The site on this Acinetobacter Rieske (2Fe-2S) protein poses a mixed chemical problem. It consists mostly of loops, where hydrophobic side chains lie among charged groups and backbone atoms, so a binder has to cover greasy patches while keeping their polar neighbours satisfied.

Target sequence: MQAHSLISWSSLKPLQPAYALAVNVDLMVLRLEDDDAEQVVVMYGRCQHRGALMADAHIQGDKIVCGLHGSHYIYKTGINPRYLNKNLQKFKAWGRERSGFCRFRRN

Starting nanobody (VHH): EVQLQASGGGLVQAGGSLRLSCAASRSIDDLNTMGWYRQAPGKQRELVASISSSGGTHYPDSVKGRFAISRDNAENTVYLQMNSLKPEDTAVYYCNTLLWNARQFWGQGTQVTVSS

In silico complex, binder last:
């Protein structure tokens, strides 16, 4: 259950998806607004439709939208509201502003 | 393994309200997300509400402003408050959880019928 450092906290801009690679897994890292109770979301970084990088996606409301074919997911949960079996895994994650890193725990 | 027990369905007049409950067999603090889906005859099952582990909620436009999802961690229960019900809301309602490892578990459905 070891936590892993992913990316510098200062490199993250709110609601701008970022890429990280950890434990041989492509990840999407999304820093949330400072007034959000959840600091950061980390999810599996490949869209279920043809594997496009989710770090290249854009945010629209409460969803992250894959640019290749418009697949969308609720970014706080990983749920694909259109297709029940196409969810993206979300990982426990947190930021440490004073230490400078975003961290996550796999499983 | 998570077992989910949905309850609270019934027959209600249009404009009325119902509150659905979904009891989980393990602490909902350990779950990634809980959600409610519905399926009308001849239609695909669709998401109507979700709540993340941090309390963030999501609703499709068809129910936004009328339905409210909430959680009670002490009772391991998630609720769906449904207000201003319409005949189009008639469906079997299912609760669902998504674990941190992305595995999905479903409850049995509860029927909601809205008469005009």
């Amino acid at each position: 259950m070891q936590a892993h450092s992913l990316i510098s906290w200062s490199s993250l801009k709110p609601l701008q998806p970022a890429y990280a690679l950890a434990v041989n897994v492509d990840l999407m890292v999304l820093r949330l607004e400072d007034d959000d109770a959840e600091q950061v979301v980390v999810m599996y970084g490949r869209c279920q439709h043809r594997g496009a990088l989710m770090a290249d996606a854009h945010i629209q409301g409460d969803k992250i939208v894959c640019g290749l074919h418009g697949s969308h997911y609720i970014y706080k949960t990983g749920i694909n509201p259109r297709y029940l079996n196409k969810n993206l895994q979300k990982f426990k994650a947190w930021g440490r502003e004073r230490s400078g890193f975003c961290r996550f725990r796999r499983n | 393994e998570v077992q989910l027990q949905a309850s609270g369905g019934g027959l209600v007049q249009a404009g009325g309200s119902l509150r659905l409950s979904c009891a989980a067999s393990r602490s909902i603090d350990d779950l990634n997300t809980m959600g409610w889906y519905r399926q009308a005859p001849g239609k695909q099952r669709e998401l109507v509400a979700s709540i993340s582990s941090s309390g963030g909620t999501h609703y499709p436009d068809s129910v936004k402003g009328r339905f409210a999802i909430s959680r009670d961690n002490a009772e391991n229960t998630v609720y769906l408050q449904m207000n201003s019900l319409k005949p189009e809301d008639t469906a079997v309602y299912y609760c669902n959880t998504l674990l941190w490892n992305a595995r999905q578990f479903w409850g049995q459905g509860t029927q909601v019928t809205v008469s005009s």

Numbering runs sequentially along each chain, without an antibody numbering scheme. All structures and binding changes here are computed predictions rather than measurements.

## Variant 1

Relative to the starting design, S54D+L98Q+N101T+Q104H is predicted to bind much worse. Originally, S54 in CDR2 hydrogen-bonds to target E38, while in CDR3, L98 rests against target N87, N101 grazes target Q89, and Q104 bonds to the backbone of target L84. The variant cannot be placed reliably. Aspartate may repel target E38, but no substitution is isolated.

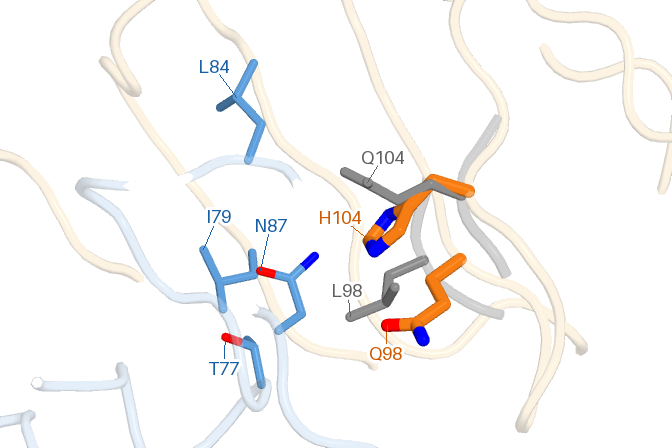
Q104H+L98Q overlaid on the earlier pose near target T77, I79, L84 and N87, with old side chains gray, new ones orange and target residues blue. These views use one predicted model apiece and draw its polar contacts as dashes; a bond that most other predictions lack is treated as absent in the text.

## Variant 2

The predicted outcome of T33W+S52Y+S54D+L98P is a large loss of binding. T33 in CDR1 normally lies against target T77 and I79, with binder S52 skimming target E38, K76 and T77. No dependable complex emerges. Two large rings may crowd this surface, and proline may distort CDR3.

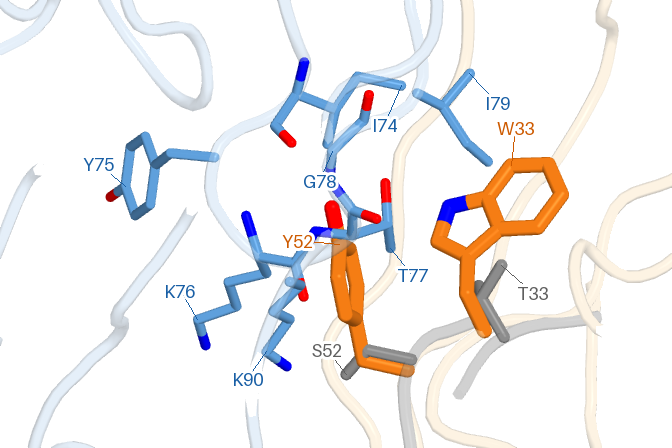
S52Y+T33W overlaid on the earlier pose near target K76, T77 and I79.

## Variant 3

From what the model says, S53L+S54N+G56L+W100F likely diminishes binding. Binder S53 and G56 have no stable contacts to lose, but W100 in CDR3 covers target K90, F91 and K92 and makes a backbone hydrogen bond with target Q89. Phenylalanine would offer less surface, although the uncertain pose and accompanying substitutions leave the cause open.

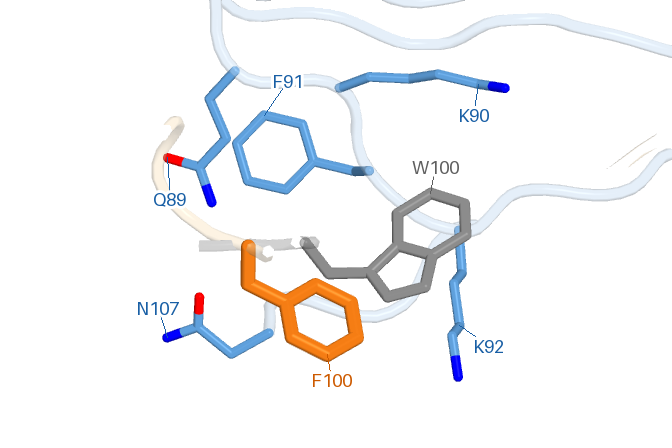
W100F overlaid on the earlier pose beside target Q89, K90, F91 and K92.

## Variant 4

Relative to the starting design, A102N is predicted to bind better. This CDR3 position keeps its contact with target Q89 and adds a hydrogen bond to the backbone of target N87. An amide plausibly suits exposed loop backbone better than a methyl group does. A102N is carried forward.

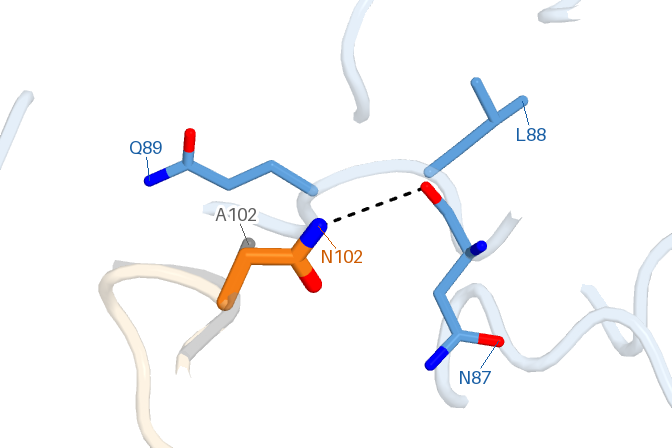
A102N beside target N87, L88 and Q89.

## Variant 5

The computed outcome of N102G is a large loss of binding. The bond to target N87 disappears and contact with target Q89 becomes marginal, although binder N32 now meets target K90. Removing the side chain probably costs packing and may loosen CDR3. N102 stays.

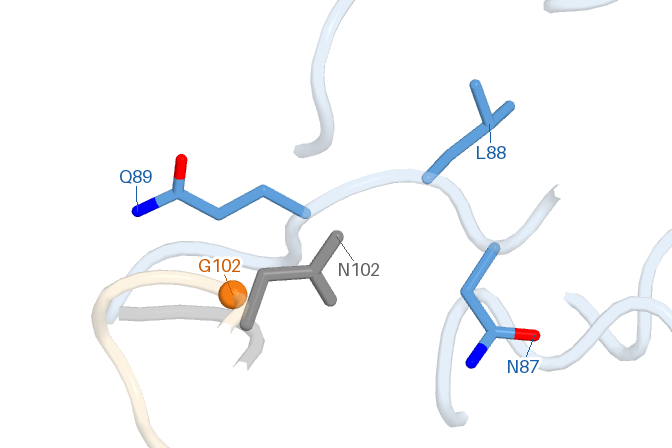
N102G beside target N87, L88 and Q89.

## Variant 6

According to the model, T33N+S54R+H58R+W100E likely diminishes binding greatly. All four positions ordinarily touch the target, including H58 in CDR2, which hydrogen-bonds to target D62 and leans on target I74. The new contacts are unresolved. Trading tryptophan's broad ring for a carboxylate is one plausible cost.

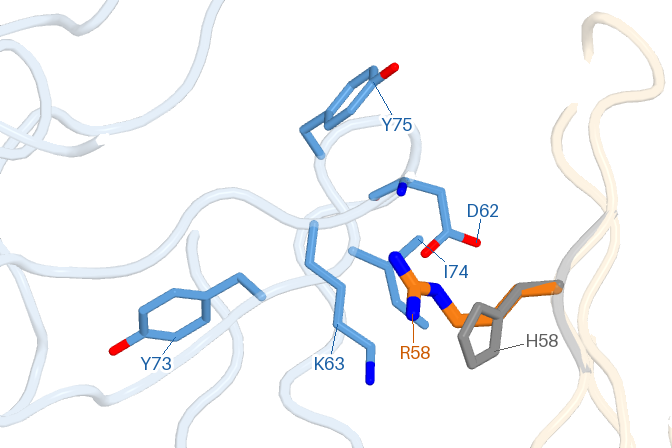
H58R overlaid on the earlier pose near target D62, K63 and I74.

## Variant 7

Relative to the best design so far, D29S+T33V+H58Y+N102A is predicted to bind about the same. Y58 gives up the bond to target D62 but spreads across target D62, K63 and I74. V33 loses target I79, A102 loses the bond to target N87, and binder S52 eases off target K76; binder position 29 remains disengaged. Tyrosine's wider contact may offset these losses. Nothing is carried forward.

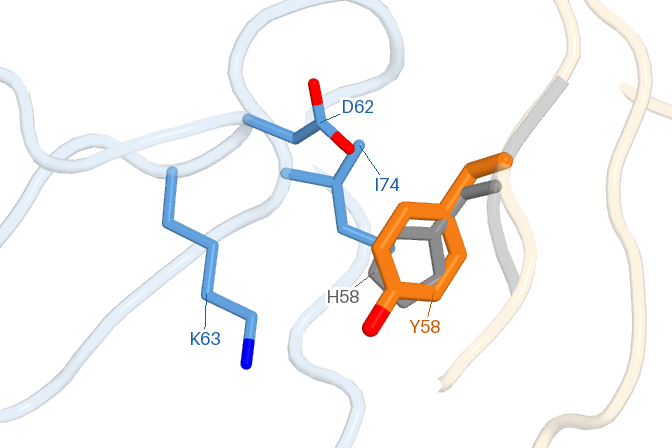
H58Y with target D62, K63 and I74.

## Variant 8

The expected outcome of T33V+H58Y+N102G+R103K is no real change in binding. Binder V33 and Y58 behave as in variant 7, K103 makes no lasting contact, G102 only brushes target Q89, and L98 picks up target I79. Since N102G alone is predicted to be costly, something here appears to compensate, possibly tyrosine. The variant is not kept.

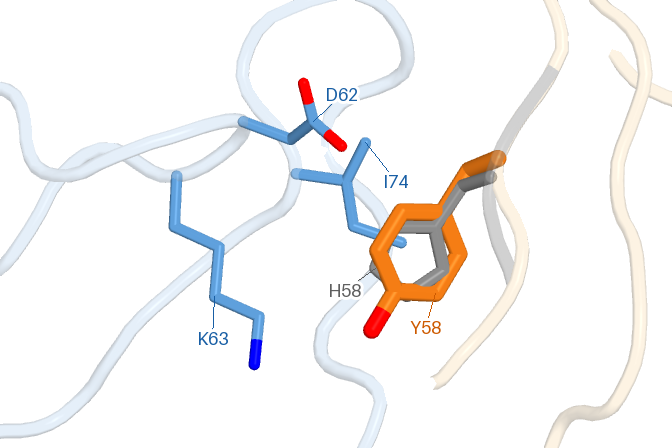
H58Y in this variant, beside target D62, K63 and I74.

## Variant 9

From what the model says, L31F+G56S+H58Y+N101D likely enhances binding. Where glycine hardly reached target K76, S56 in CDR2 now touches and hydrogen-bonds to it, and Y58 again spans target D62, K63 and I74. Binder F31 has no settled partner, and D101 stays at the fringe of target Q89 and N107. Binder S52 loses its packing against target K76, and binder N102 its bond to target N87. The new CDR2 contacts may explain the gain, but credit cannot be divided. All four substitutions are carried forward.

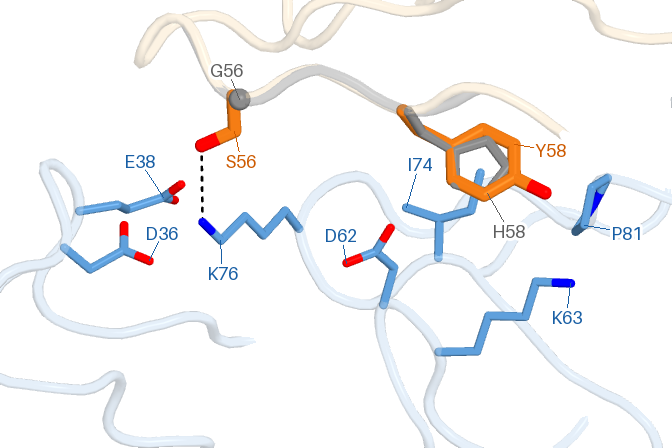
H58Y+G56S near target D62, K63, I74 and K76.

## Variant 10

Relative to the best design so far, S50R+Y58V+L98I+Q104E is expected to bind much worse. Its placement is uncertain. Arginine would put a long, charged chain where S50 lightly meets the hydrophobic target residues I74 and I79. Valine removes the ring at binder position 58, and glutamate cannot donate a hydrogen bond to target L84's backbone as glutamine can.

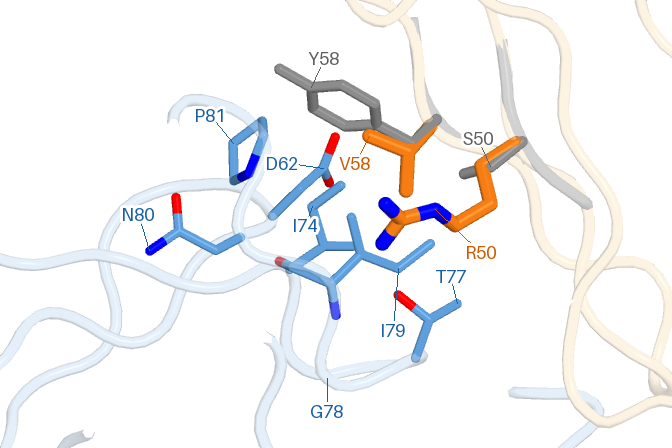
Y58V+S50R overlaid on the earlier pose near target D62, I74, I79 and P81.

## Variant 11

The predicted outcome of T33A is a gain in binding. Alanine keeps target T77 and releases target I79, which binder L98 now covers. Binder Y58 also reaches target P81, and N102 regains its bond to target N87. The smaller CDR1 side chain may let the neighbouring loops settle closer. T33A is carried forward.

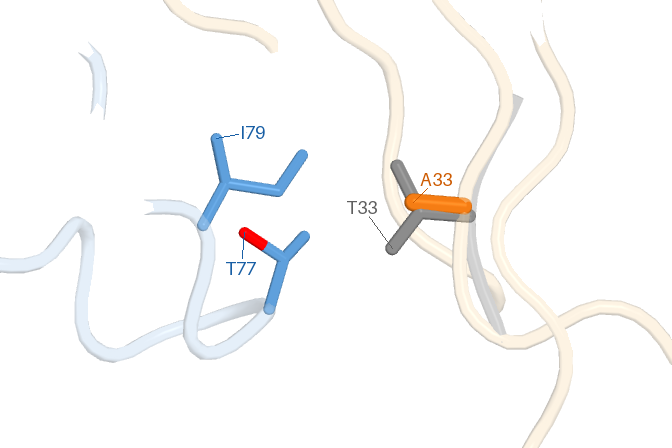
T33A beside target T77 and I79.

## Variant 12

By the model's account, S54A likely has no real effect on binding. Alanine still touches target E38 without the hydrogen bond, and binder Y58 slips off target P81. The bond seems dispensable, perhaps because water can satisfy the glutamate instead. S54 stays.

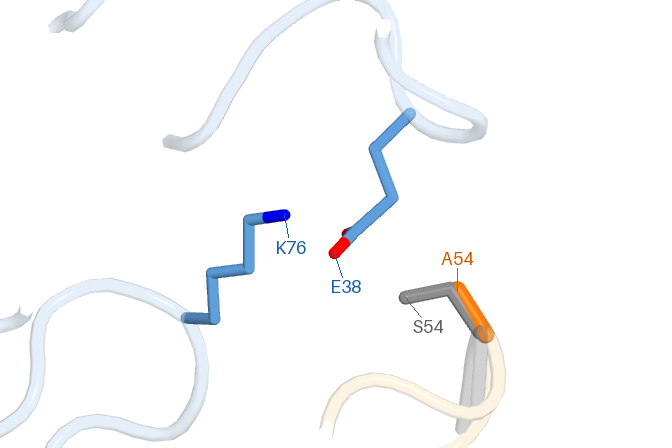
S54A near target E38 and K76.

## Variant 13

Relative to the best design so far, L98I is predicted to bind about the same. Either isomer contacts target I79, suggesting that both supply enough hydrophobic surface. Binder S52 gains contact with target K76, while N102 loses its bond to target N87, so that bond alone is unlikely to explain asparagine's value. L98 stays.

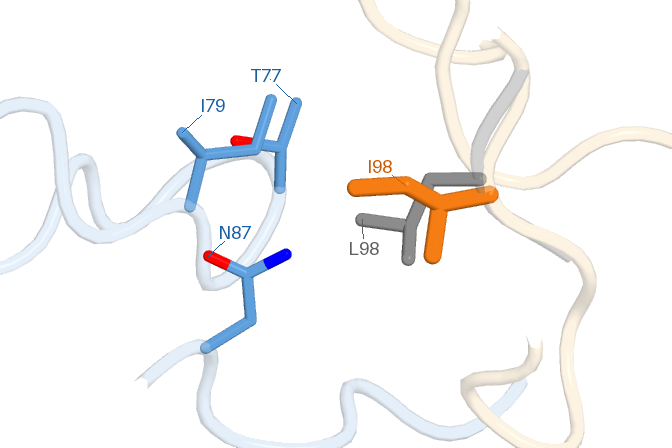
L98I near target T77, I79 and N87.

## Variant 14

The modelled outcome of A33I+S56G+D101N+N102G is a large loss of binding. I33 still meets target T77 and N101 remains peripheral, but the glycines forfeit bonds to target K76 and N87. Binder N32 shifts its bond from the backbone of target T77 to that of K90, binder L47 leaves target P81, and Y58 leaves target K63. A new salt bridge from binder K64 to target D62 apparently cannot compensate.

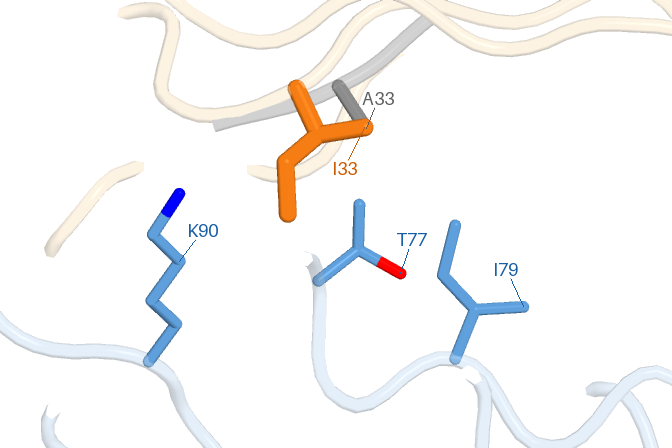
A33I near target T77, I79 and K90.

## Variant 15

From what the model says, D101M likely diminishes binding greatly. Both side chains at this CDR3 position only skim target Q89 and N107, with methionine also brushing target R106, so the contacts do not explain the result. A short polar residue may better suit the loop's shape or exposure.

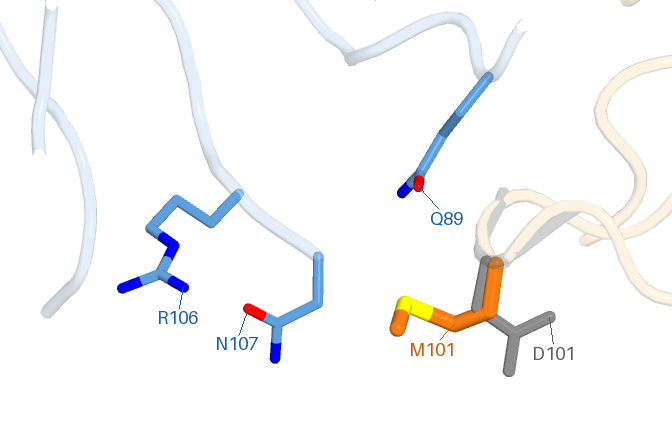
D101M near target Q89, R106 and N107.

## Variant 16

Relative to the best design so far, N32H+S52L+W100E+Q104L is predicted to bind much worse. No trustworthy arrangement is found. The substitutions remove the binder amides that bond to the backbones of target T77 and L84, add bulk near target K76, and take the tryptophan ring away from target K90, F91 and K92. Any of these could contribute.

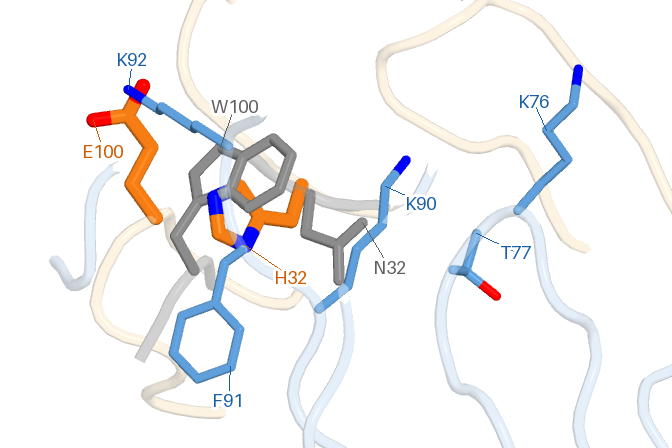
W100E+N32H overlaid on the earlier pose near target T77, K90, F91 and K92.

## Variant 17

The expected outcome of D29S+A33V+D101N+N102G is a loss of binding. V33 takes over target I79 as binder L98 shifts to target N87, and G102 loses its bond to that asparagine. Contacts at binder positions 29 and 101 hardly change. Binder D30's salt bridge to target K92 and Y58's contact with target P81 vanish. This partly reverses the rearrangement seen with T33A, though glycine alone could account for the loss.

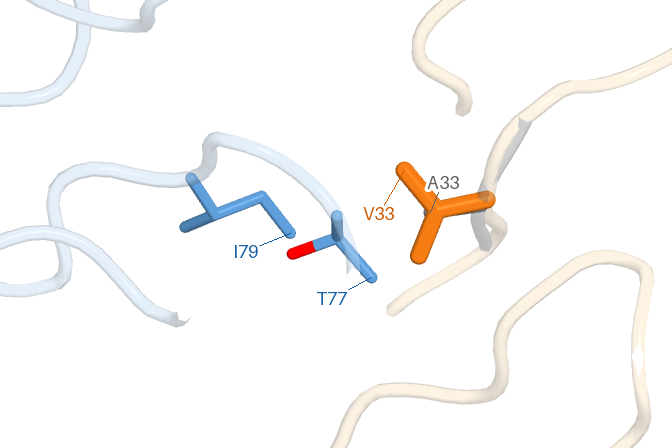
A33V beside target T77 and I79.

## Variant 18

According to the model, D30S+S52Y+Y58W+L98E likely diminishes binding greatly. The pose is too doubtful to read new contacts from. Serine cannot keep the salt bridge to target K92, glutamate would bring charge to target I79, and the larger CDR2 side chains may not fit around target I74 and K76.

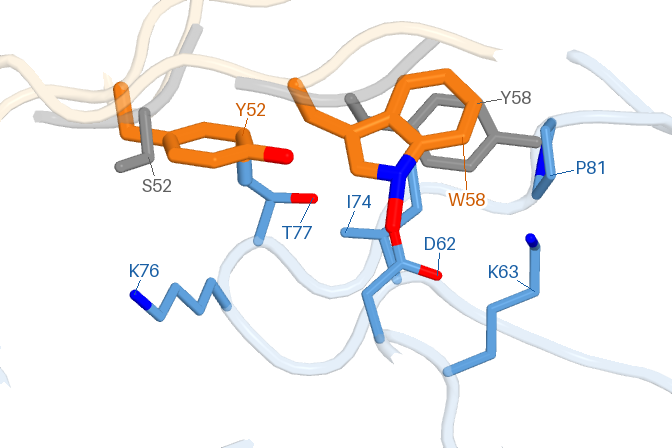
Y58W+S52Y near target K63, I74, K76, T77 and P81.

## The resulting design

The best design overall is variant 11, which carries L31F+T33A+G56S+H58Y+N101D+A102N. It is predicted to bind far better than the start, with a confidently modelled interface.

Final sequence: EVQLQASGGGLVQAGGSLRLSCAASRSIDDFNAMGWYRQAPGKQRELVASISSSGSTYYPDSVKGRFAISRDNAENTVYLQMNSLKPEDTAVYYCNTLLWDNRQFWGQGTQVTVSS

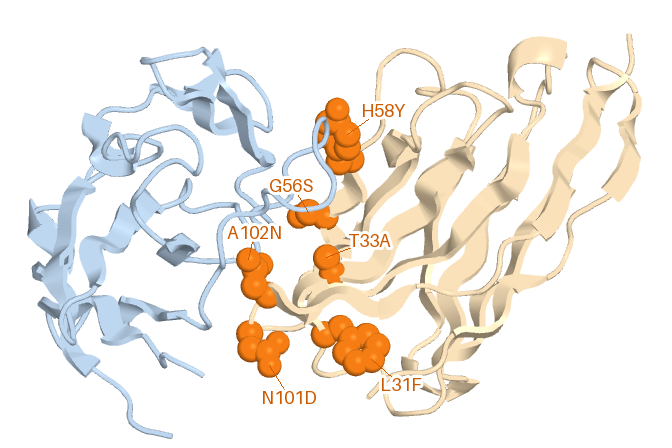
The whole final complex, with the target pale blue, the binder pale orange and side chains that differ from the start as orange spheres.

## What the target wants

The predictions favor alanine at binder position 33 against target T77, asparagine at 102 beside target N87 and Q89, and aspartate over methionine at 101. Each preference rests on a single substitution. They also favor serine at 56 for target K76 and tyrosine at 58 across target K63, I74 and P81, although only as part of a group.

The rest of the modelled interface is carried by retained residues, whose individual importance is mostly untested. Binder W100 lays a large ring along target K90 to K92, the amides of N32 and Q104 bond to target backbone, and acidic D30 pairs with target K92. In the framework, Y37, R45 and W106 surround target L84, and L47 meets target P81.

Binder position 54 accepts serine or alanine, and 98 accepts leucine or isoleucine. The predictions generally disfavor glycine at 102. On the weaker evidence of combined substitutions, they also argue against bulky residues at binder positions 33, 50 and 52, charge at 54, polar residues or proline at 98, and replacing W100 or Q104.